Q: The target is bacterial translation initiation factor IF-3: MRENYRVNREIRSREVRLINQNNEQLGVVPVTEAMRLAEEAELDLVEVAPEAKPPVCKIVDYKKVIYEQKRRLRDSRKKAKTIEIKEVKMRPSIDKHDYDTKINHAREFLQAGHKVKVTFTYKSRERLYQDRAMKLLQRVLTDLEDVAVQEAVNRMGATLTGCLLSFKREAAAPSRST

The starting minibinder is: SPEELVELVQKYQKNPEAAIKVLREMLARIKAGDPGDPETRELRSTFFGFLEAELFGNPDEDRLYEIIVEAQ

A model of the two together, with the target as the first chain:
């Protein structure tokens, strides 16, 4: 992420693709017209995508947006450092009561923003246990599909040893209910 | 590519849910690619350009900052 943006008169392109303060796309305009529109709105013209041809510019309050970005980025970095990987261990022969308990724990960890490593513990690597482990993996994914996304499947050779789950953020967005 | 960047900004403006999904898909493709590959470098440039444009349009969207941390 860039520390400095070209703002107002620092913009060097003669033409820019402009998005105004109301998020309306005004197309390709001369930078002088973009500057005039930003000045009329009492805002800044910011070159947000210099790599584009022509560069993309937005009319925004630069200092306010940069302050908010820096604050939110700092908070997000702190959250990332506190995210843990919680391990939940299961045997392929796990009974229903113990399974339900472990799934509830996994759900709680996921809802708290942690990742969950599900580990299948074996007494042997026999082919029969692989069939049971595959069925168990599918059951875990089904029972947690409302809160989890599978990031990875863990294996040792051909042997299924578990999976890594993360919280399903898109499913937690209730904005569709208006 | 510069053209793709413009198309992404235009298409996903005012649609933060779709933009977040596309940004996460692009990041997954970047991580799967070879950093030295020109196609991966171009995808990375387009990704950061799109992400920065979304940050200026949606500064309150926490998911954008999570993507930044994951990308770095």
């Amino acid at each position: 992420m860039r520390e400095n943006y070209r703002v107002n008169r620092e913009i060097r392109s003669r033409e820019v693709r402009l998005i105004n303060q109301n998020n309306e796309q005004l197309g390709v305009v001369p930078v002088t017209e973009a500057m005039r529109l930003a000045e009329e709105a009492e805002l800044d013209l910011v070159e947000v995508a210099p790599e584009a041809k022509p560069p993309v510019c937005k009319i925004v309050d630069y200092k306010k947006v940069i302050y908010e970005q820096k604050r939110r980025l700092r908070d997000s970095r702190k959250k990332a450092k506190t995210i843990e990987i919680k391990e939940v261990k299961m045997r392929p022969s796990i009974d229903k009561h113990d399974y339900d308990t472990k799934i509830n724990h996994a759900r709680e960890f996921l809802q708290a923003g942690h990742k969950v490593k599900v580990t299948f513990t074996y007494k042997s690597r026999e082919r029969l246990y692989q069939d049971r482990a595959m069925k168990l993996l599918q059951r875990v994914l089904t029972d947690l599909e409302d809160v989890a996304v599978q990031e990875a499947v863990n294996r040792m050779g051909a042997t299924l040893t578990g999976c890594l789950l993360s919280f399903k953020r898109e499913a937690a967005a209730p904005s569709r209910s208006t | 590519s510069p053209e793709e960047l413009v198309e992404l900004v235009q298409k996903y403006q005012k649609n933060p849910e779709a933009a977040i999904k596309v940004l996460r898909e692009m990041l997954a493709r970047i991580k799967a690619g070879d950093p030295g590959d020109p196609e991966t470098r171009e995808l990375r440039s387009t990704f950061f350009g799109f992400l920065e444009a979304e940050l200026f349009g949606n500064p309150d969207e926490d998911r954008l900052y999570e993507i930044i941390v994951e990308a770095q």

A: All structures and binding outcomes here are computed predictions, not measurements.

Q: Does binding rise after G49->E in the binder?

A: No, it is predicted to fall sharply. G49, in helix 3, only grazes target V48 and A49, and with glutamate no reliable complex emerges. A larger, charged side chain may not fit there. The starting design stays.

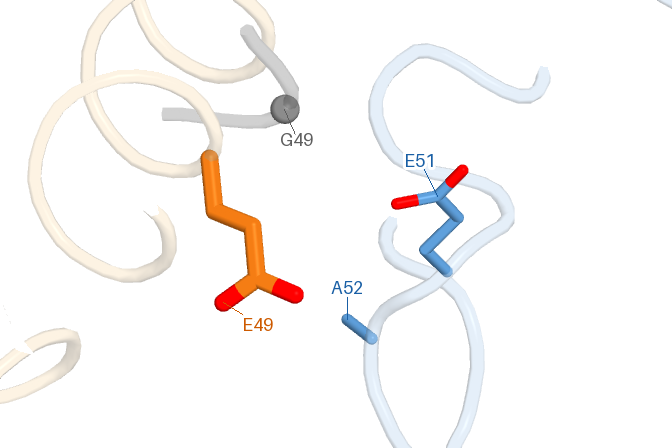
G49->E near target E51 and A52, with the old side chain gray, the new one orange and target residues blue. Only one of the repeated predictions is pictured each time, with dashes for its possible hydrogen bonds; a bond that most other predictions lack is treated as absent in the text.

Q: Would V6->S + D60->E hurt how the binder sticks?

A: No, it should help. In helix 1, V6 rests against target R17, whereas serine's hydroxyl hydrogen-bonds to it. In the binder's loop, E60 keeps a backbone hydrogen bond to target R72, trades the salt bridge for packing, and no longer crowds the like charge of target E68. Either edit could be responsible, and both enter the best design so far.

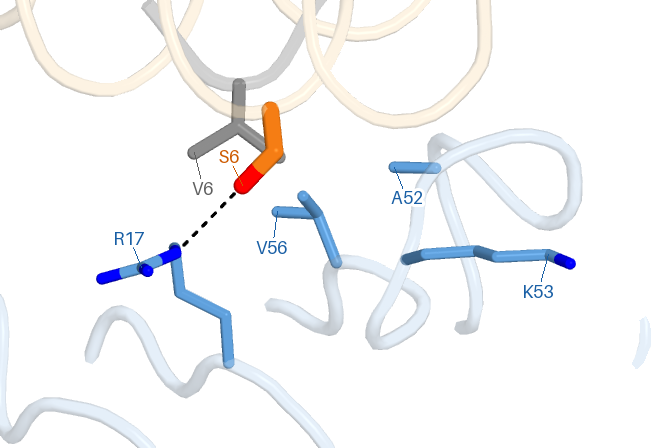
V6->S with target R17, A52, K53 and V56.

Q: Does I68->L damage binding?

A: It does; predicted binding suffers badly. In helix 4, isoleucine touches target M1 and L73, while leucine reaches only L73. Binder Q10, Q13 and K14 also lose contacts with target N23 and Q25, though others form. These shifts don't clearly explain so large a drop. The edit is set aside.

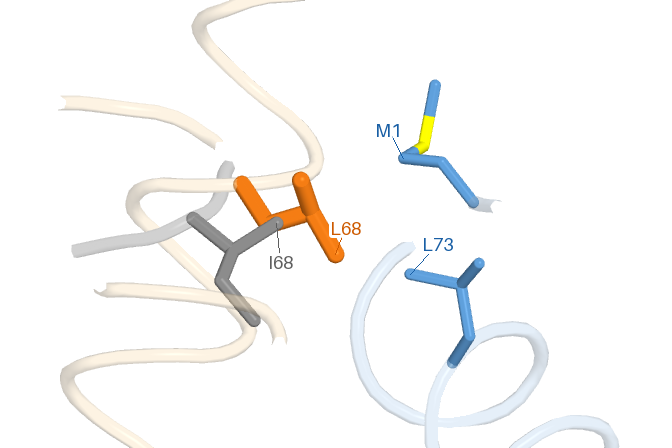
I68->L with target M1 and L73.

Q: Would Q13->H + K14->L weaken the binder's grip?

A: Yes, the predicted grip weakens. Both lie in the loop after helix 1. Histidine keeps the hydrogen bond to target N23's backbone but loses the one to Q25, and leucine hardly reaches N23, where lysine packs. Either loss could matter, and neither edit is kept.

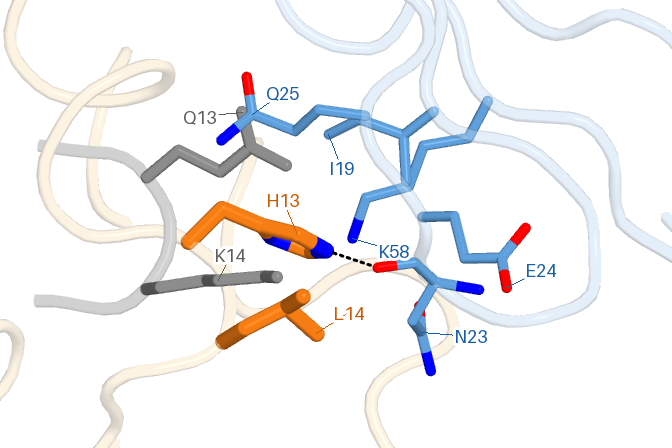
Q13->H + K14->L with target I19, N23, E24 and Q25.

Q: What does P2->S do to affinity?

A: It raises predicted affinity, making this mutant the best design so far. At the start of helix 1, serine lies against target A52 and K53 as proline does, but without the backbone hydrogen bond to K53. Binder E60 gains packing on target E68, yet the contacts offer no clear reason for the improvement.

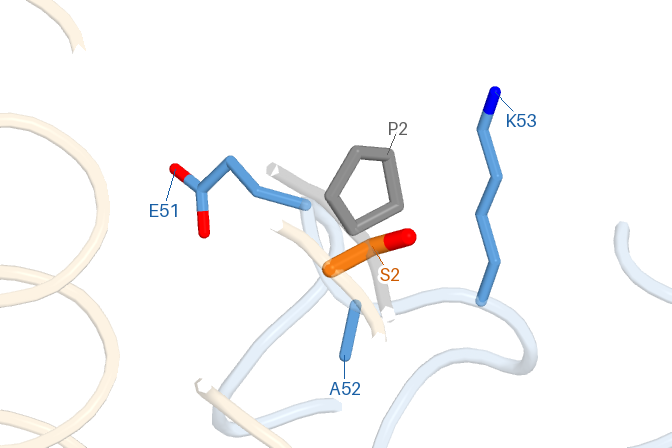
P2->S with target E51, A52 and K53.

Q: With Q10->V + G57->V, would the binder lose grip?

A: No, its grip is expected to tighten. In helix 1, Q10 leans on target Q25, while valine covers both Q25 and R17. In helix 3, G57 merely brushes target K58, whereas V57's backbone hydrogen-bonds to target N23. A snugger fit at either site may help, and both edits carry forward.

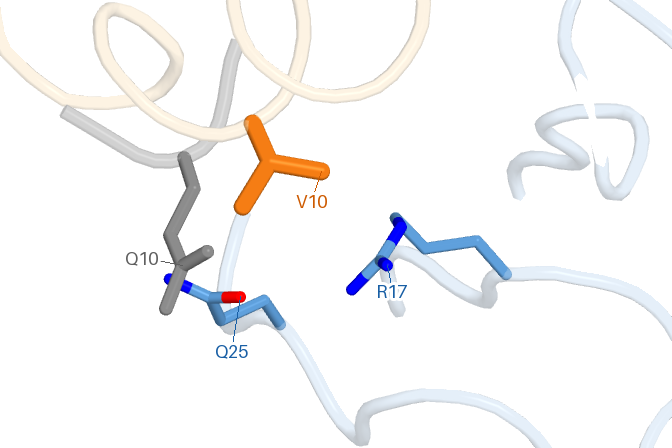
Q10->V with target R17 and Q25.

Q: Does binding rise after V10->A + F56->Y?

A: No, predicted binding drops steeply. Alanine largely loses target R17 and Q25. Binder F56, in helix 3, fills a hydrophobic pocket of target Y5, V46, V48, Y62, V65 and I66, and tyrosine loses I66. Its hydroxyl may suit that pocket poorly, but the shorter residue 10 could also be responsible. Both are dropped.

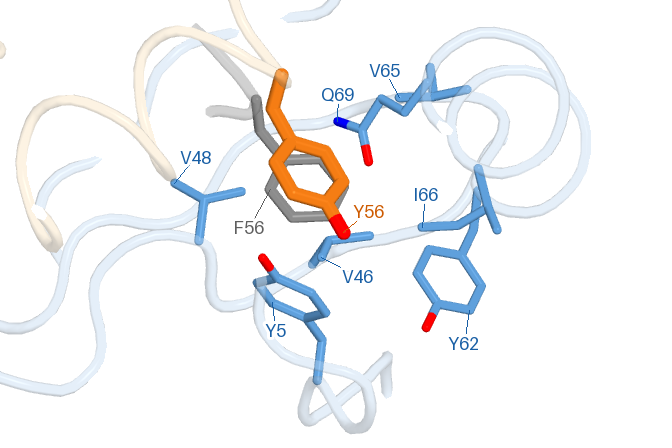
F56->Y with target Y5, V46, V48, Y62, V65 and I66.

Q: Would E3->D + E25->K hurt how it sticks?

A: No, likely no real effect. Binder E3, in helix 1, only skims target K53, and aspartate makes no lasting contact. Position 25, in helix 2, stays clear of the target with either charge, which probably explains the tolerance. The best design so far stands.

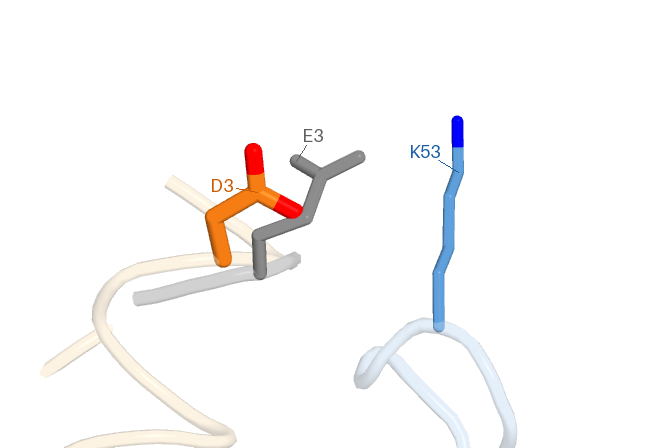
E3->D with target K53.

Q: Does S2->Y + E17->N damage binding?

A: It doesn't; predicted binding is stable. Tyrosine gives up serine's contacts with target A52 and K53, suggesting these are dispensable. Binder position 17, in helix 2, has no steady contact before or after. Neither edit is adopted.

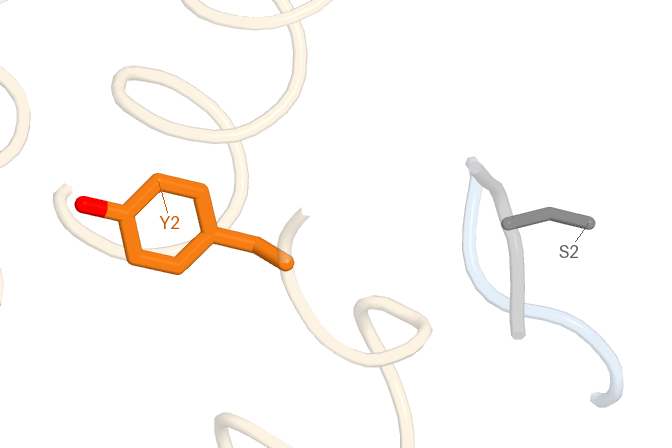
S2->Y, with the old binder laid onto the new pose and no target residue close enough to draw.

Q: Would Q13->H + Q72->D weaken the grip?

A: No, binding should hold steady. Histidine retains the hydrogen bond to target N23's backbone and packs on I19 instead of Q25. At the binder's C-terminus, aspartate turns a hydrogen bond with target R77 into a salt bridge. The complementary charge brings no net gain in this pairing, so neither is kept.

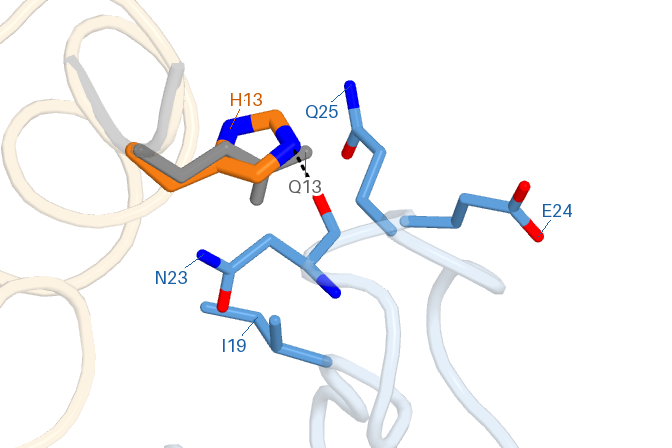
Q13->H with target I19, N23, E24 and Q25.

Q: What does S2->T + F56->E do to affinity?

A: It greatly lowers predicted affinity, leaving no dependable pose, and both edits are discarded. Threonine is a modest change beside target A52 and K53. Glutamate is the likelier cause, since it replaces the ring in the target's hydrophobic pocket with a charge that is costly to bury.

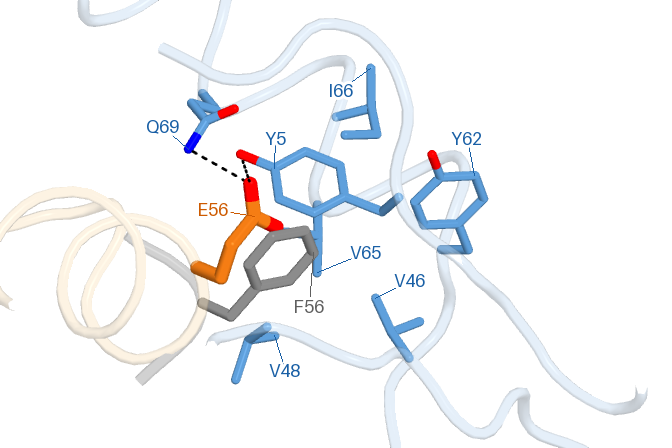
F56->E with target Y5, V46, V48, Y62, V65 and I66.

Q: With P59->L + D62->K, would it lose grip?

A: Yes, the modelled grip loosens. In the loop after helix 3, proline sits on target V65, while leucine meets E68 and Q69 instead. In helix 4, lysine forfeits D62's salt bridge to target R72, whose positive charge would tend to repel it. Either change may contribute, and neither stays.

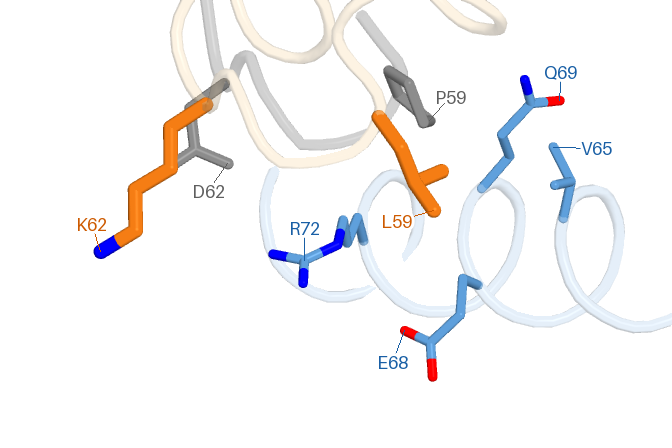
P59->L + D62->K with target V65, E68, Q69 and R72.

Q: Does binding rise after L5->M + F56->L?

A: No, it is predicted to fall. In helix 1, L5 contacts target A49, E51 and A52, while methionine scarcely reaches A49. Leucine at 56 holds target Y5, V46 and V48 but misses Y62, V65 and I66, apparently underfilling the pocket. Both edits shed packing, and both are dropped.

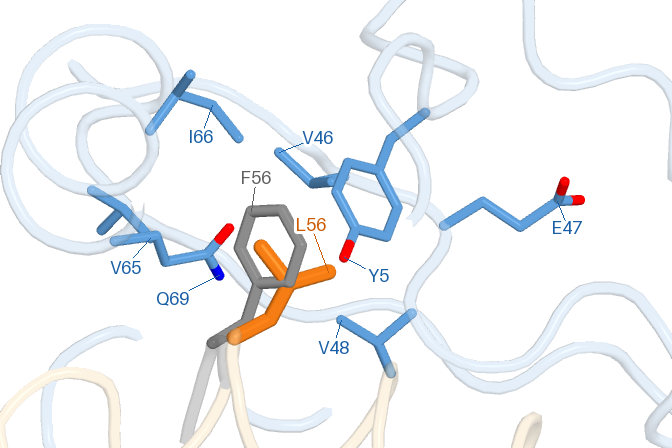
F56->L with target Y5, V46, V48, V65 and I66.

Q: Would F56->L + P59->A hurt how it sticks?

A: Yes, it's predicted to hurt considerably. Leucine again misses target Y62, V65 and I66, and alanine gives up most of proline's hold on V65. Removing both binder contacts with that valine may deepen the loss. Neither edit carries forward.

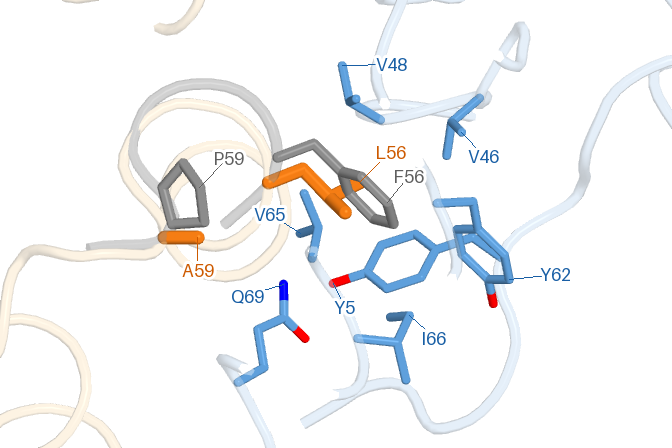
F56->L + P59->A with target Y5, V46, V48, Y62, V65 and I66.

Q: Does V10->Q + E66->W damage binding?

A: It does; predicted binding suffers heavily, with no credible pose. Glutamine replaces the valine lying on target R17 and Q25. In helix 4, E66 has a backbone hydrogen bond to target S76 and a salt bridge to R169, which bulky, neutral tryptophan cannot form. Earlier designs dock with Q10, so tryptophan is the stronger suspect. Both are left out.

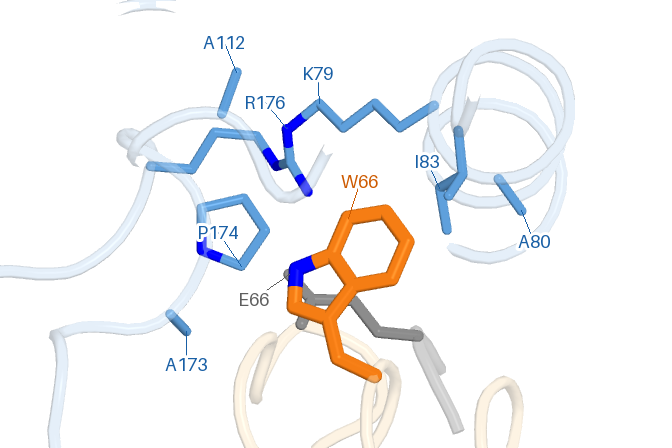
E66->W with target K79, A80 and I83 among its neighbors.

Q: Would Q13->A + I68->L weaken the grip?

A: No, it should improve it, and both edits are kept. Glutamine hydrogen-bonds to target N23's backbone and touches Q25; alanine nestles against I19 and N23, bonding to N23 through its own backbone. Binder V9 and V10 gain target V56 and I19, respectively, so the smaller residue may let helix 1 settle closer. Leucine adds target M1 to its L73 contact. Since I68->L alone fares badly in an earlier design, its effect may depend on context, and neither edit earns sole credit.

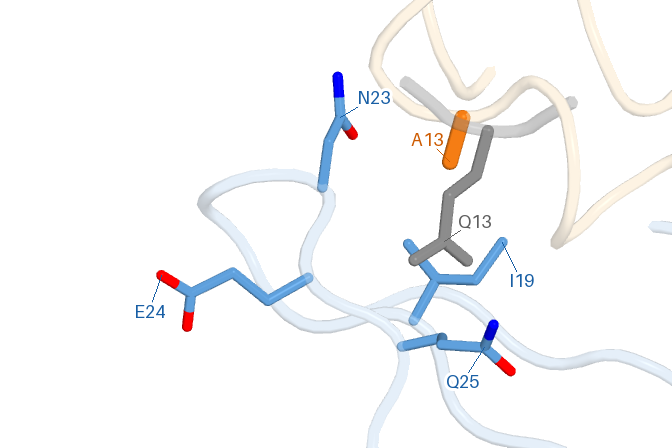
Q13->A with target I19, N23, E24 and Q25.

Q: What does E4->A + G49->E do to affinity?

A: It lowers predicted affinity drastically, and no convincing complex forms, so both are dropped. Neither E4, in helix 1, nor G49 touches the target steadily. G49->E does similar harm alone, suggesting again that glutamate's size or charge is the problem.

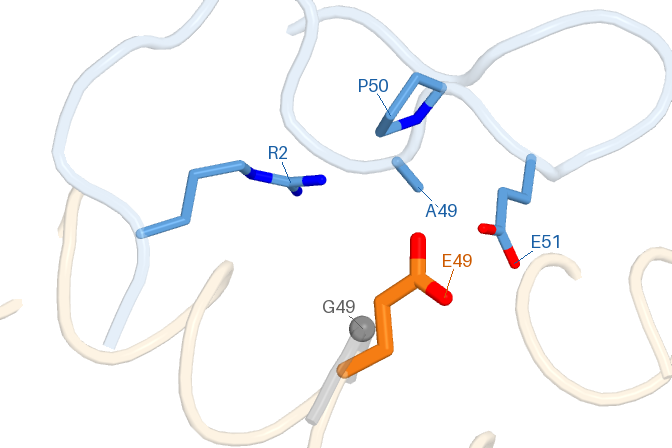
G49->E with target R2, A49, P50 and E51.

Q: Which design is best overall?

A: The one carrying P2->S + V6->S + Q10->V + Q13->A + G57->V + D60->E + I68->L, predicted to bind far better than the start, with a confidently modelled interface: SSEELSELVVKYAKNPEAAIKVLREMLARIKAGDPGDPETRELRSTFFGFLEAELFVNPEEDRLYEILVEAQ

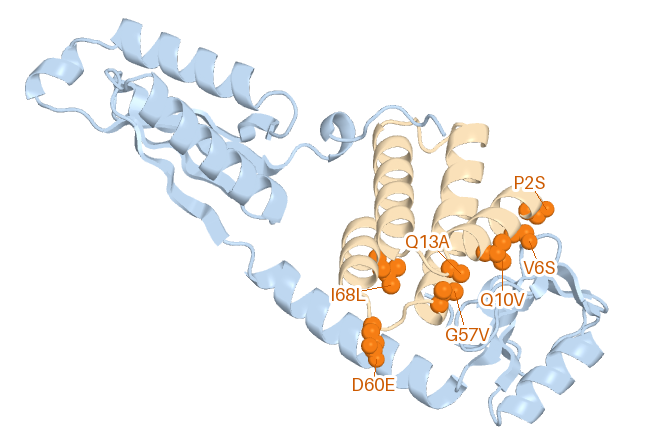
The final complex, with the target pale blue, the binder pale orange and side chains differing from the start as orange spheres.

Q: What does this target want from a binder?

A: The predictions favor phenylalanine at binder position 56, filling the pocket of target Y5, V46, V48, Y62, V65 and I66, with P59 alongside on V65. Every mutant replacing F56 fares worse, although each carries another edit.

Along helix 1 and its loop, they favor compact residues: serine at 6 to hydrogen-bond with target R17, valine at 10 and alanine at 13 against target I19 and its neighbors. Binder L5 packs on target A52, K14 pairs with target E24, and V57's backbone bonds to target N23.

Around helix 4, acidic binder residues suit the target's basic side chains: E60 and D62 at R72, E66 at K79, and E70 at R169. Binder Y65, L68 and V69 supply packing along the target helix from Q69 to R77. Binder positions 3, 17 and 25 appear tolerant.

The clearest thing to avoid is glutamate in place of binder G49. With less certainty, because the edits come paired, the predictions also disfavor smaller or more polar residues at 56, a positive charge at 62 and tryptophan at 66.